# Fitting a minibinder to a MobA-like domain

Our starting design is an 80-residue minibinder that lays two helices against a bacterial MobA-like NTP transferase domain-containing protein. It covers a patch where a helix, a loop and a strand of the target come together.

Here is the target: MNKIVGLLLAAGSARRFGGNKLLQRLPDGELIIAASARTLATSTDRCIALIRPDQPQLRHTLTNLGIECIEVIHADEGMGVTLASGVQATHEAAGWLVALGDMPCIKPDTVRAVAKAIRLGADIAAPFHEGQRGHPVGFAARWGEALSVLTGDTGARNILREQANAIVRVPVNDSGCLLDIDTPADLQALSSTQGFA

And here is the starting binder: QDDDDDDYAFSEMFQRIFQLIFELVDEDPDSEFAFQAFQRLRELQRANRNGRLTREELEAFRREVEEAAEERRREARARQ

Predicted structure:
Amino acid sequence: MNKIVGLLLAAGSARRFGGNKLLQRLPDGELIIAASARTLATSTDRCIALIRPDQPQLRHTLTNLGIECIEVIHADEGMGVTLASGVQATHEAAGWLVALGDMPCIKPDTVRAVAKAIRLGADIAAPFHEGQRGHPVGFAARWGEALSVLTGDTGARNILREQANAIVRVPVNDSGCLLDIDTPADLQALSSTQGFA
Amino acid sequence: QDDDDDDYAFSEMFQRIFQLIFELVDEDPDSEFAFQAFQRLRELQRANRNGRLTREELEAFRREVEEAAEERRREARARQ
């Protein structure tokens, strides 16, 4: 059986919150990482979180959601190393959806739509909202070799730039696919913005 | 010509076609029609970016996919 694997990139450093930002709470009380992980896990065949070593609370949160964790020893070398570690661990996958741990507002339907595009034969697929490319980005299995050797800070950005005309653009009504939480002000803004489109 | 107006109108039609194809695949994951329709959709997206897609062509394709989705719904109701 060909599985679409969700890779949740959660090995970044979050100094601006005085600790790990992924353990901060959304206005509804849910941890940022829990929201991001639940959406990815419920919308893919298998979900793996890529985390830094020695993160017991983060690991505990993820394992309580039933999510496999991989510790990325050299995560400080860049997001490319983190993504490559996830791909290497799942090289038999039919494809990957690459999601960021700090994007808790993505709708499950967005993730499912990208996964369906990969299952239908897209080599690369991404959600588009109001003309902007969002997350998660899907890659078919043929990208496994290229993804598995990534290094540096840019992750898959060079591949996406070189393949821009080949990306299947999945239109979504989901501003959450463009929204990462980086600062306390970003978190506060969520309390004042509810549901209008 | 006003490219912004055309791009907006085609974007909504593309969104509808994606939804219909995804509905077909939800009902029958092995649907050859859904797979072929998705390949055609990718071709039409590329044609649109190159300025070579007509409204009539896209609308005809949308109707074709919509008819297939409706037929699938009728078959599902008949099995209940």
């Amino acid at each position: 059986m060909n599985k679409i694997v969700g890779l949740l990139l959660a090995a970044g450093s979050a100094r601006r919150f005085g600790g790990n930002k992924l353990l901060q709470r959304l206005p509804d009380g849910e941890l940022i990482i829990a929201a991001s992980a639940r959406t990815l896990a419920t919308s893919t065949d298998r979900c793996i979180a890529l985390i830094r070593p020695d993160q017991p609370q983060l690991r505990h949160t993820l394992t309580n959601l039933g999510i496999e964790c991989i510790e990325v020893i050299h995560a400080d070398e860049g997001m490319g190393v983190t993504l490559a570690s996830g791909v290497q661990a799942t090289h038999e996958a039919a494809g990957w959806l690459v999601a960021l741990g700090d994007m808790p507002c993505i709708k499950p339907d967005t993730v499912r739509a990208v996964a369906k595009a990969i299952r239908l034969g897209a080599d690369i697929a991404a959600p588009f909202h109001e003309g902007q490319r969002g997350h998660p980005v899907g890659f078919a299995a043929r990208w496994g070799e290229a993804l598995s050797v990534l290094t540096g800070d840019t992750g898959a950005r060079n591949i996406l730039r070189e393949q821009a005309n080949a990306i299947v653009r999945v239109p979504v009504n989901d501003s959450g696919c463009l929204l990462d939480i980086d600062t306390p002000a970003d978190l506060q803004a969520l309390s004042s913005t509810q549901g209008f489109a | 010509q006003d490219d912004d107006d055309d791009d907006y109108a085609f974007s909504e039609m593309f969104q509808r076609i994606f939804q219909l194809i995804f509905e077909l695949v939800d009902e029958d994951p092995d649907s050859e029609f859904a797979f072929q329709a998705f390949q055609r959709l990718r071709e039409l997206q590329r044609a649109n970016r190159n300025g070579r897609l007509t409204r009539e062509e896209l609308e005809a394709f949308r109707r074709e996919v919509e008819e297939a989705a409706e037929e699938r719904r009728r078959e599902a109701r008949a099995r209940q």

Every structure and every effect on binding that I describe is computed by a model, with nothing measured at the bench.

On the binder's first helix, Gln15 and Phe18 meet the target's strand, Phe22 and Val25 meet its helix, and Asp26 pairs with its Lys116. On the second helix, Phe35 and Phe38 lean on target Leu120, while Gln39, Arg42, Gln45 and Arg49 hydrogen-bond to the target's backbone. We compare each mutant with the best design so far, which I call the working design.

## Phenylalanine 38 to tyrosine

The binder bearing phenylalanine 38 to tyrosine is predicted to fall far short of the working design. The original ring nestles among target Ala117, Leu120, Ala122 and Val168, whereas the mutant cannot be placed reliably. I infer that this greasy hollow offers the added hydroxyl no good partner. We keep Phe38.

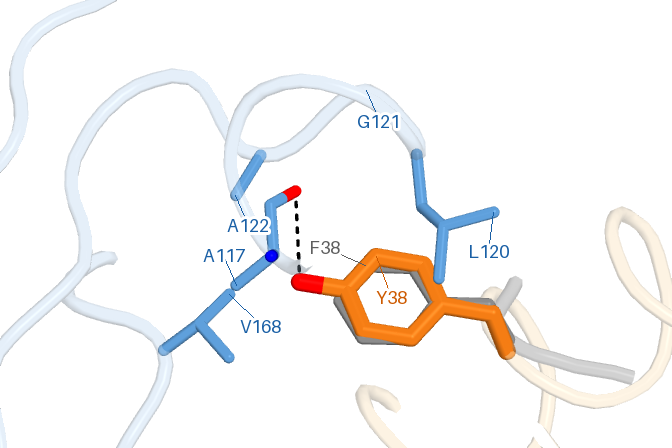
Phenylalanine 38 (gray) to tyrosine (orange), with target Ala117, Leu120, Gly121, Ala122 and Val168 in blue. The close-ups each come from a single predicted structure, whose polar contacts are dashed; the discussion ignores those that don't recur across predictions.

## Phenylalanine 35 to tryptophan

For phenylalanine 35 to tryptophan, the predicted outcome is a large loss of affinity. Phe35 rests on target Leu120, and with tryptophan the model finds no convincing arrangement. The double ring may be too bulky here, and we leave it behind.

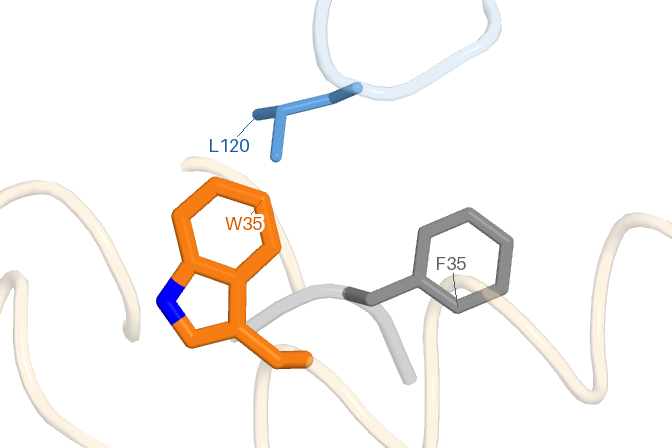
Phenylalanine 35 to tryptophan, beside target Leu120.

## Phenylalanine 22 to tryptophan

Computationally, the binder carrying phenylalanine 22 to tryptophan binds much less favorably than the working design. Phe22 lies along the target's helix, touching Ala113, Lys116 and Leu120, but the mutant's placement is uncertain. A larger ring plausibly holds the helices apart, so Phe22 stays.

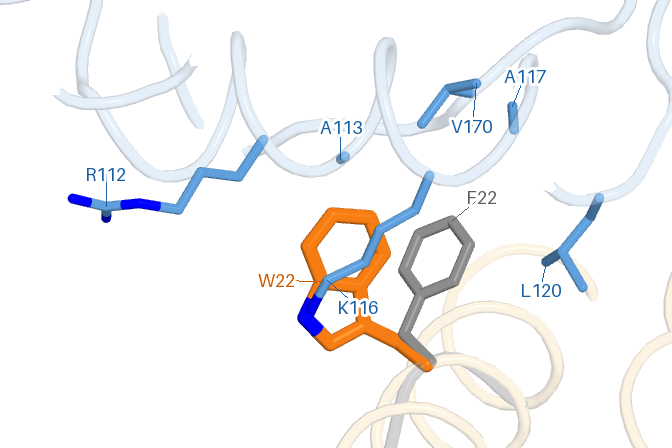
Phenylalanine 22 to tryptophan, overlaid on the working design's pose, with target Arg112, Ala113, Lys116, Ala117, Leu120 and Val170.

## Phenylalanine 35 to proline

The way I read the prediction, phenylalanine 35 to proline is a large loss for binding. No dependable complex emerges. Proline removes the ring that covers target Leu120, and because it lacks a backbone amide hydrogen, it probably disturbs the binder's second helix too. We discard it.

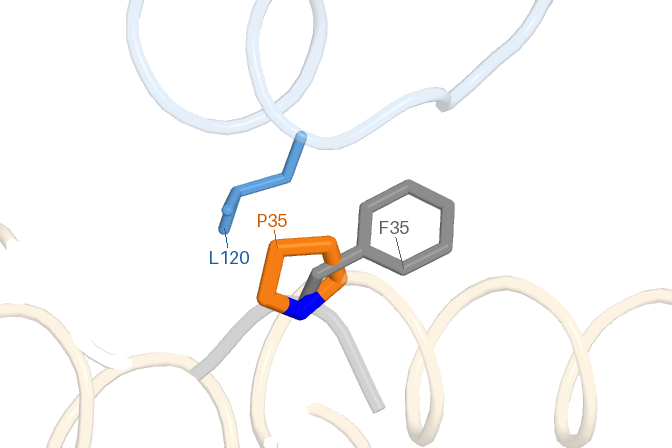
Phenylalanine 35 to proline, with target Leu120.

## Glutamine 45 to arginine

The glutamine 45 to arginine mutant loses a great deal of predicted affinity. Gln45 hydrogen-bonds to the backbone of target Arg169, while the mutant has no clear docking position. Arginine is longer and brings positive charge toward another arginine, so either reach or repulsion could be responsible. Gln45 remains.

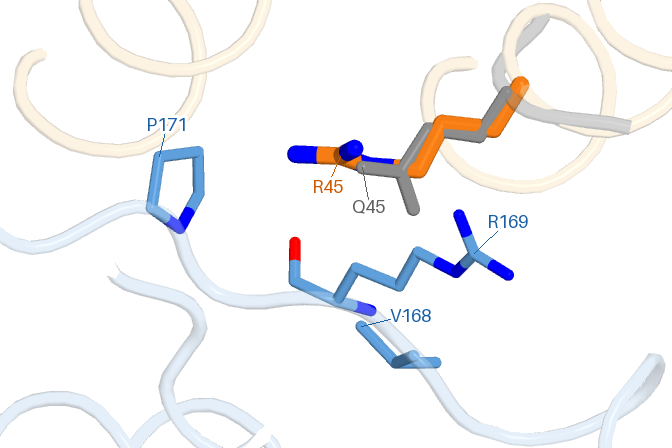
Glutamine 45 to arginine, overlaid on the working design's pose, with target Val168, Arg169 and Pro171.

## Phenylalanine 35 to leucine

In the model, the binder bearing phenylalanine 35 to leucine badly underperforms the working design. With no trustworthy pose, we cannot say whether leucine reaches target Leu120. It is still hydrophobic, which suggests that the flat shape of the ring matters as well. We stay with the starting sequence.

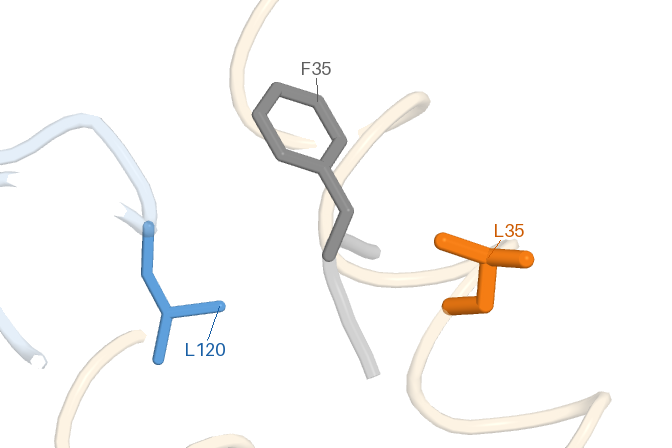
Phenylalanine 35 to leucine, next to target Leu120.

## Phenylalanine 18 to leucine

For phenylalanine 18 to leucine, the predicted outcome is a gain of affinity. Phenylalanine touches target Val168, Val170 and Pro171, and leucine touches only Val170. But look at the other helix: binder Arg42 gains a salt bridge with target Asp123, and binder Arg49 now rests against target Asn165.

My inference is that the smaller side chain lets the whole binder settle differently. A residue can touch a lot of the target and still be an imperfect fit. Leu18 enters the working design.

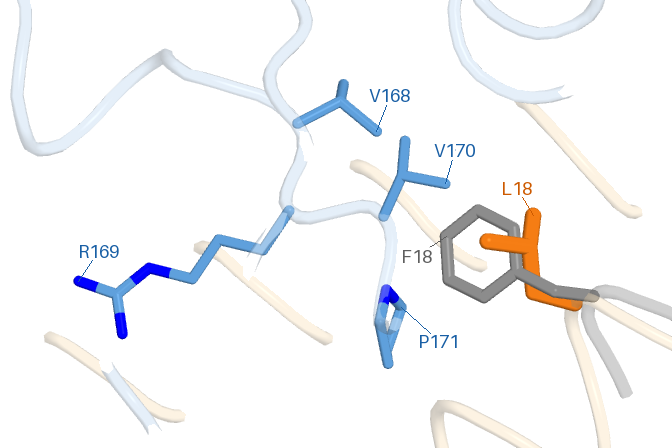
Phenylalanine 18 to leucine, with target Val168, Arg169, Val170 and Pro171.

## Glutamine 19 to leucine

Computationally, the binder carrying glutamine 19 to leucine binds more favorably than the working design. Glutamine has no lasting contact with the target, whereas leucine meets target Pro171, whose nonpolar ring is a natural partner for it.

The rest of the interface shifts too. Binder Phe22 picks up target Ala117 and Val170, and binder Phe38 trades target Ala117 for Gly121. Binder Arg42 leaves target Val168, and binder Gln45 loses its backbone hydrogen bond. The added hydrophobic packing seems to outweigh those losses, and we carry Leu19 forward.

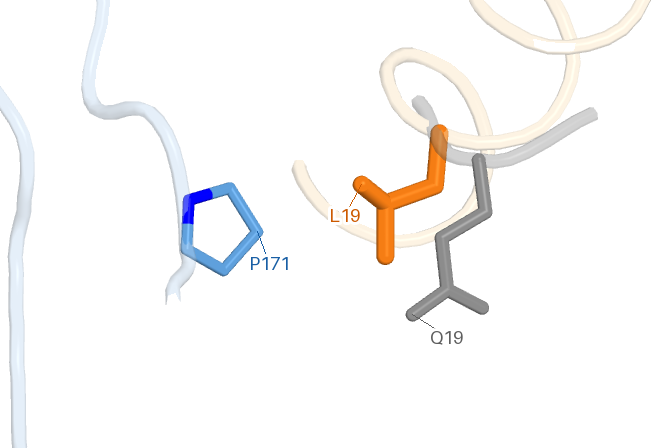
Glutamine 19 to leucine, beside target Pro171.

## Phenylalanine 35 to histidine

As I see the prediction, phenylalanine 35 to histidine is a non-event for binding. Histidine still sits on target Leu120, although binder Gln39 loses its hydrogen bond to that residue's backbone. A flat, single ring may be enough here. However, the working design has changed since the earlier edits at this position and may simply be more forgiving. We retain Phe35.

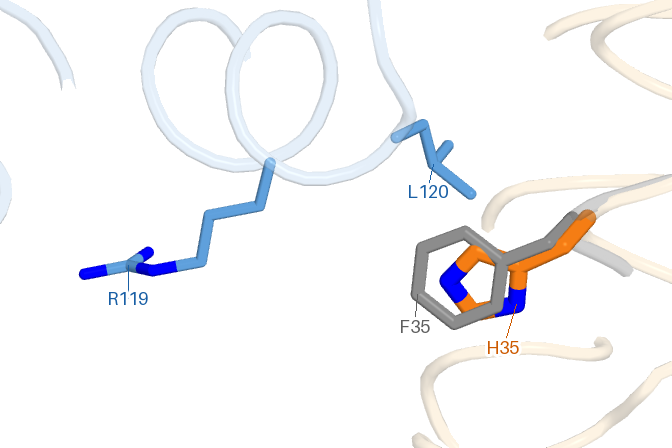
Phenylalanine 35 to histidine, with target Arg119 and Leu120.

## Glutamine 15 to aspartate

The glutamine 15 to aspartate mutant gains predicted affinity. Aspartate preserves the contact with target Pro171 and adds a salt bridge to target Arg169, which neutral glutamine cannot make. That charge pair is the likely source of the benefit, and Asp15 joins Leu18 and Leu19 in the working design.

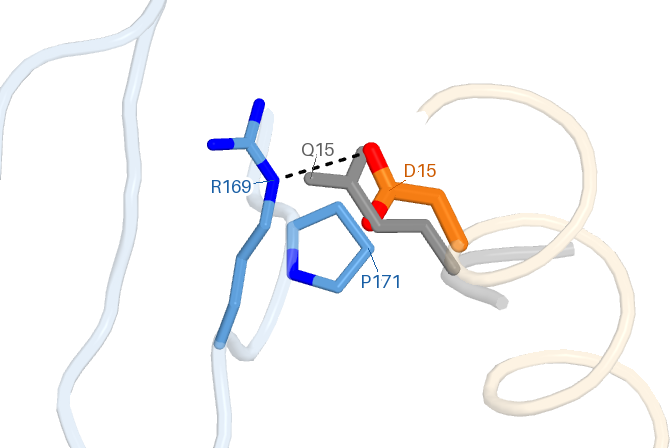
Glutamine 15 to aspartate, with target Arg169 and Pro171.

## Isoleucine 21 to phenylalanine

The binder bearing isoleucine 21 to phenylalanine is expected to perform far worse than the working design. By this stage Ile21 touches target Leu120, which is already ringed by other binder side chains. The mutant yields no reliable complex, perhaps because there is no room for another aromatic group. Ile21 stays.

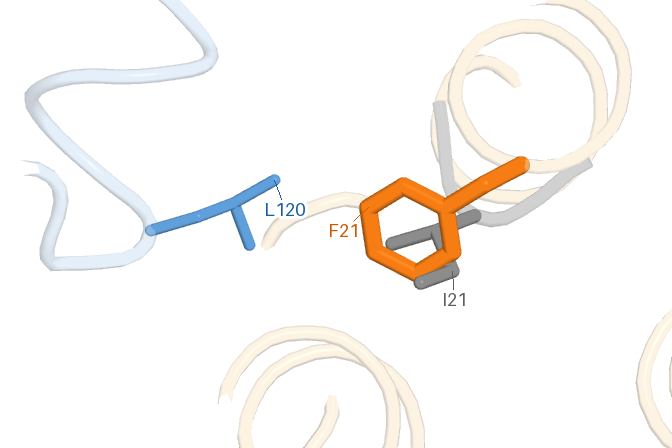
Isoleucine 21 to phenylalanine, beside target Leu120.

## Proline 29 to aspartate

For proline 29 to aspartate, the prediction is a loss of affinity. This position lies in a binder loop, and neither residue keeps in touch with the target, so direct contacts do not explain the result. Binder Ile21 does come away from target Leu120, hinting that the rigid proline helps position the first helix. We keep Pro29.

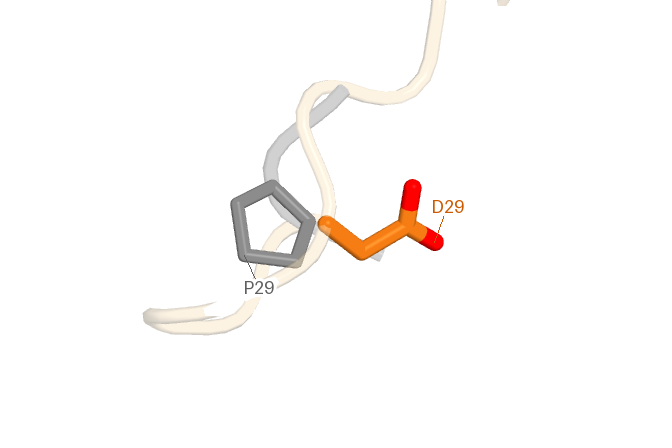
Proline 29 to aspartate, with no target residue near enough to draw.

## Phenylalanine 35 to tyrosine

Computationally, the binder carrying phenylalanine 35 to tyrosine binds comparably to the working design. Tyrosine maintains the ring's contact with target Leu120, while binder Val25 loses its packing there and binder Gln39 its hydrogen bond. As with histidine, a single ring appears sufficient, but it offers no advantage and Phe35 remains.

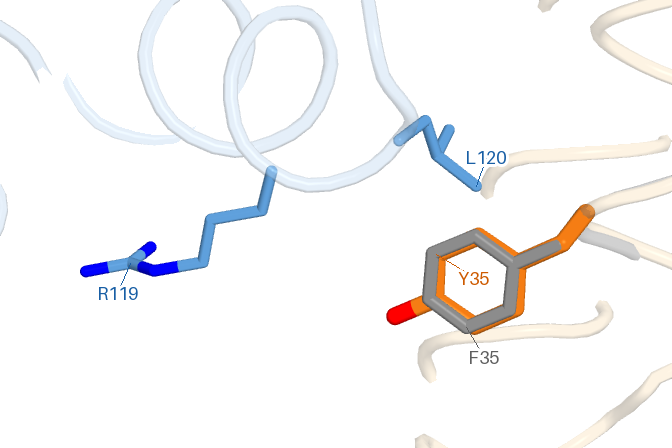
Phenylalanine 35 to tyrosine, with target Arg119 and Leu120.

## Aspartate 26 to methionine

My reading of the model is that aspartate 26 to methionine is a major loss for binding. Asp26 forms a salt bridge with target Lys116, and with uncharged methionine the binder finds no settled position. That charge pair probably helps anchor the first helix, so we hold on to Asp26.

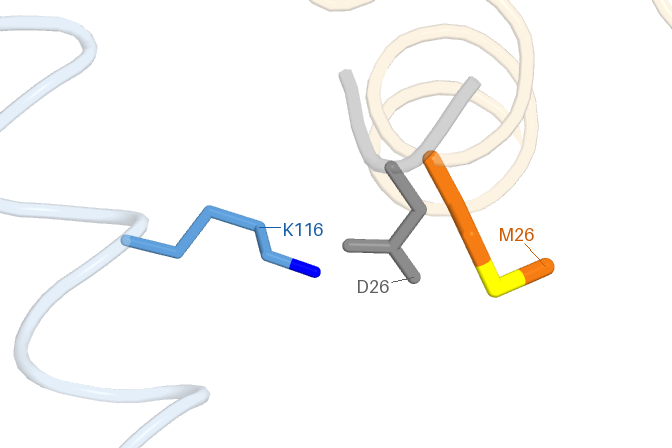
Aspartate 26 to methionine, beside target Lys116.

## Isoleucine 21 to tyrosine

The isoleucine 21 to tyrosine mutant drops steeply in predicted affinity. Where isoleucine fits against target Leu120, tyrosine leaves the docking in doubt. Phenylalanine does the same, so I suspect the bulk of the ring more than the hydroxyl. We set this edit aside.

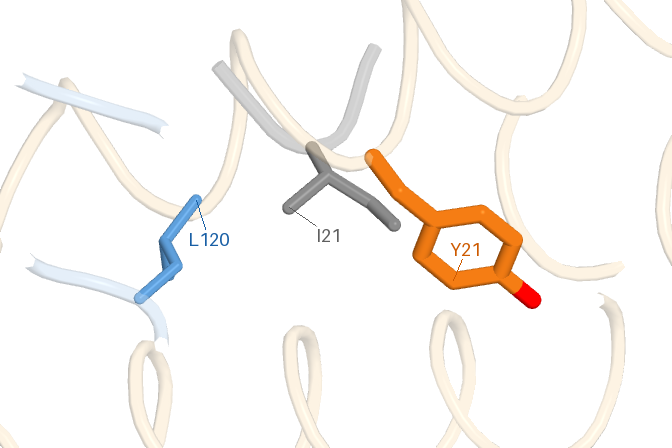
Isoleucine 21 to tyrosine, overlaid on the working design's pose, with target Leu120.

## Phenylalanine 38 to glutamate

The binder bearing phenylalanine 38 to glutamate is predicted to trail the working design by a wide margin. Phe38 now covers target Leu120, Gly121, Ala122 and Val168, and the mutant has no credible bound structure. Burying a charge in this nonpolar spot is presumably costly, consistent with its rejection of tyrosine. Phe38 stays.

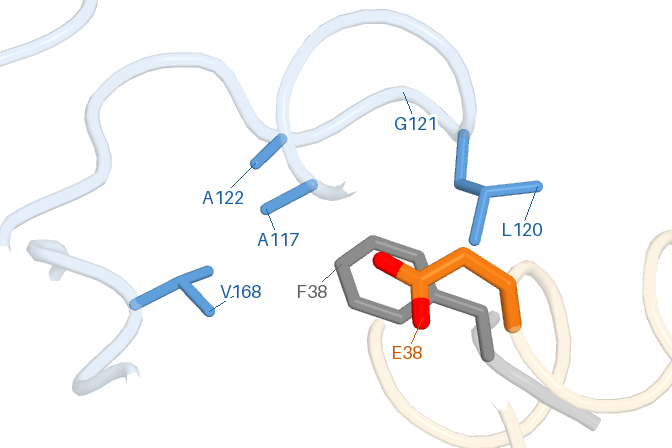
Phenylalanine 38 to glutamate, with target Ala117, Leu120, Gly121, Ala122 and Val168.

## What this target wants from a binder

The best design combines phenylalanine 18 to leucine, glutamine 19 to leucine and glutamine 15 to aspartate. It is predicted to bind far better than the start, and its interface is modelled with confidence.

Here is its sequence: QDDDDDDYAFSEMFDRILLLIFELVDEDPDSEFAFQAFQRLRELQRANRNGRLTREELEAFRREVEEAAEERRREARARQ

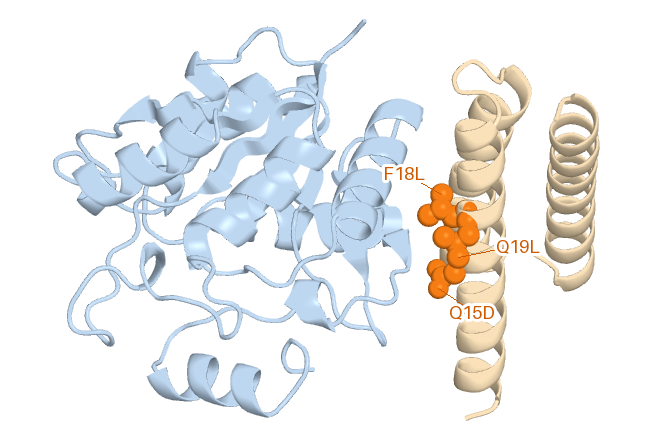
The whole final complex, with the target pale blue, the binder pale orange and the side chains that differ from the start as orange spheres.

The predictions favor a closely fitted hydrophobic collar around target Leu120, built from binder Ile21, Phe22, Val25, Phe35 and Phe38. Among the residues tried, they prefer isoleucine at 21 and phenylalanine at 22 and 38, while position 35 accepts other single aromatic rings, at least in the improved designs. Along the target's strand, they favor leucines at binder positions 18 and 19, facing target Val170 and Pro171.

Around that core, they favor acidic side chains opposite the target's positive ones: binder Asp15 with Arg169, and binder Asp26 with Lys116. Binder Gln39 and Arg49 supply hydrogen bonds to the target's backbone, though no edit tests them.

On the binder, the predictions argue against extra bulk at 21 and 22, polar groups at 38, arginine at 45, and tryptophan, leucine or proline at 35. They also favor keeping the charge at 26 and the loop proline at 29, even though that proline makes no steady contact with the target.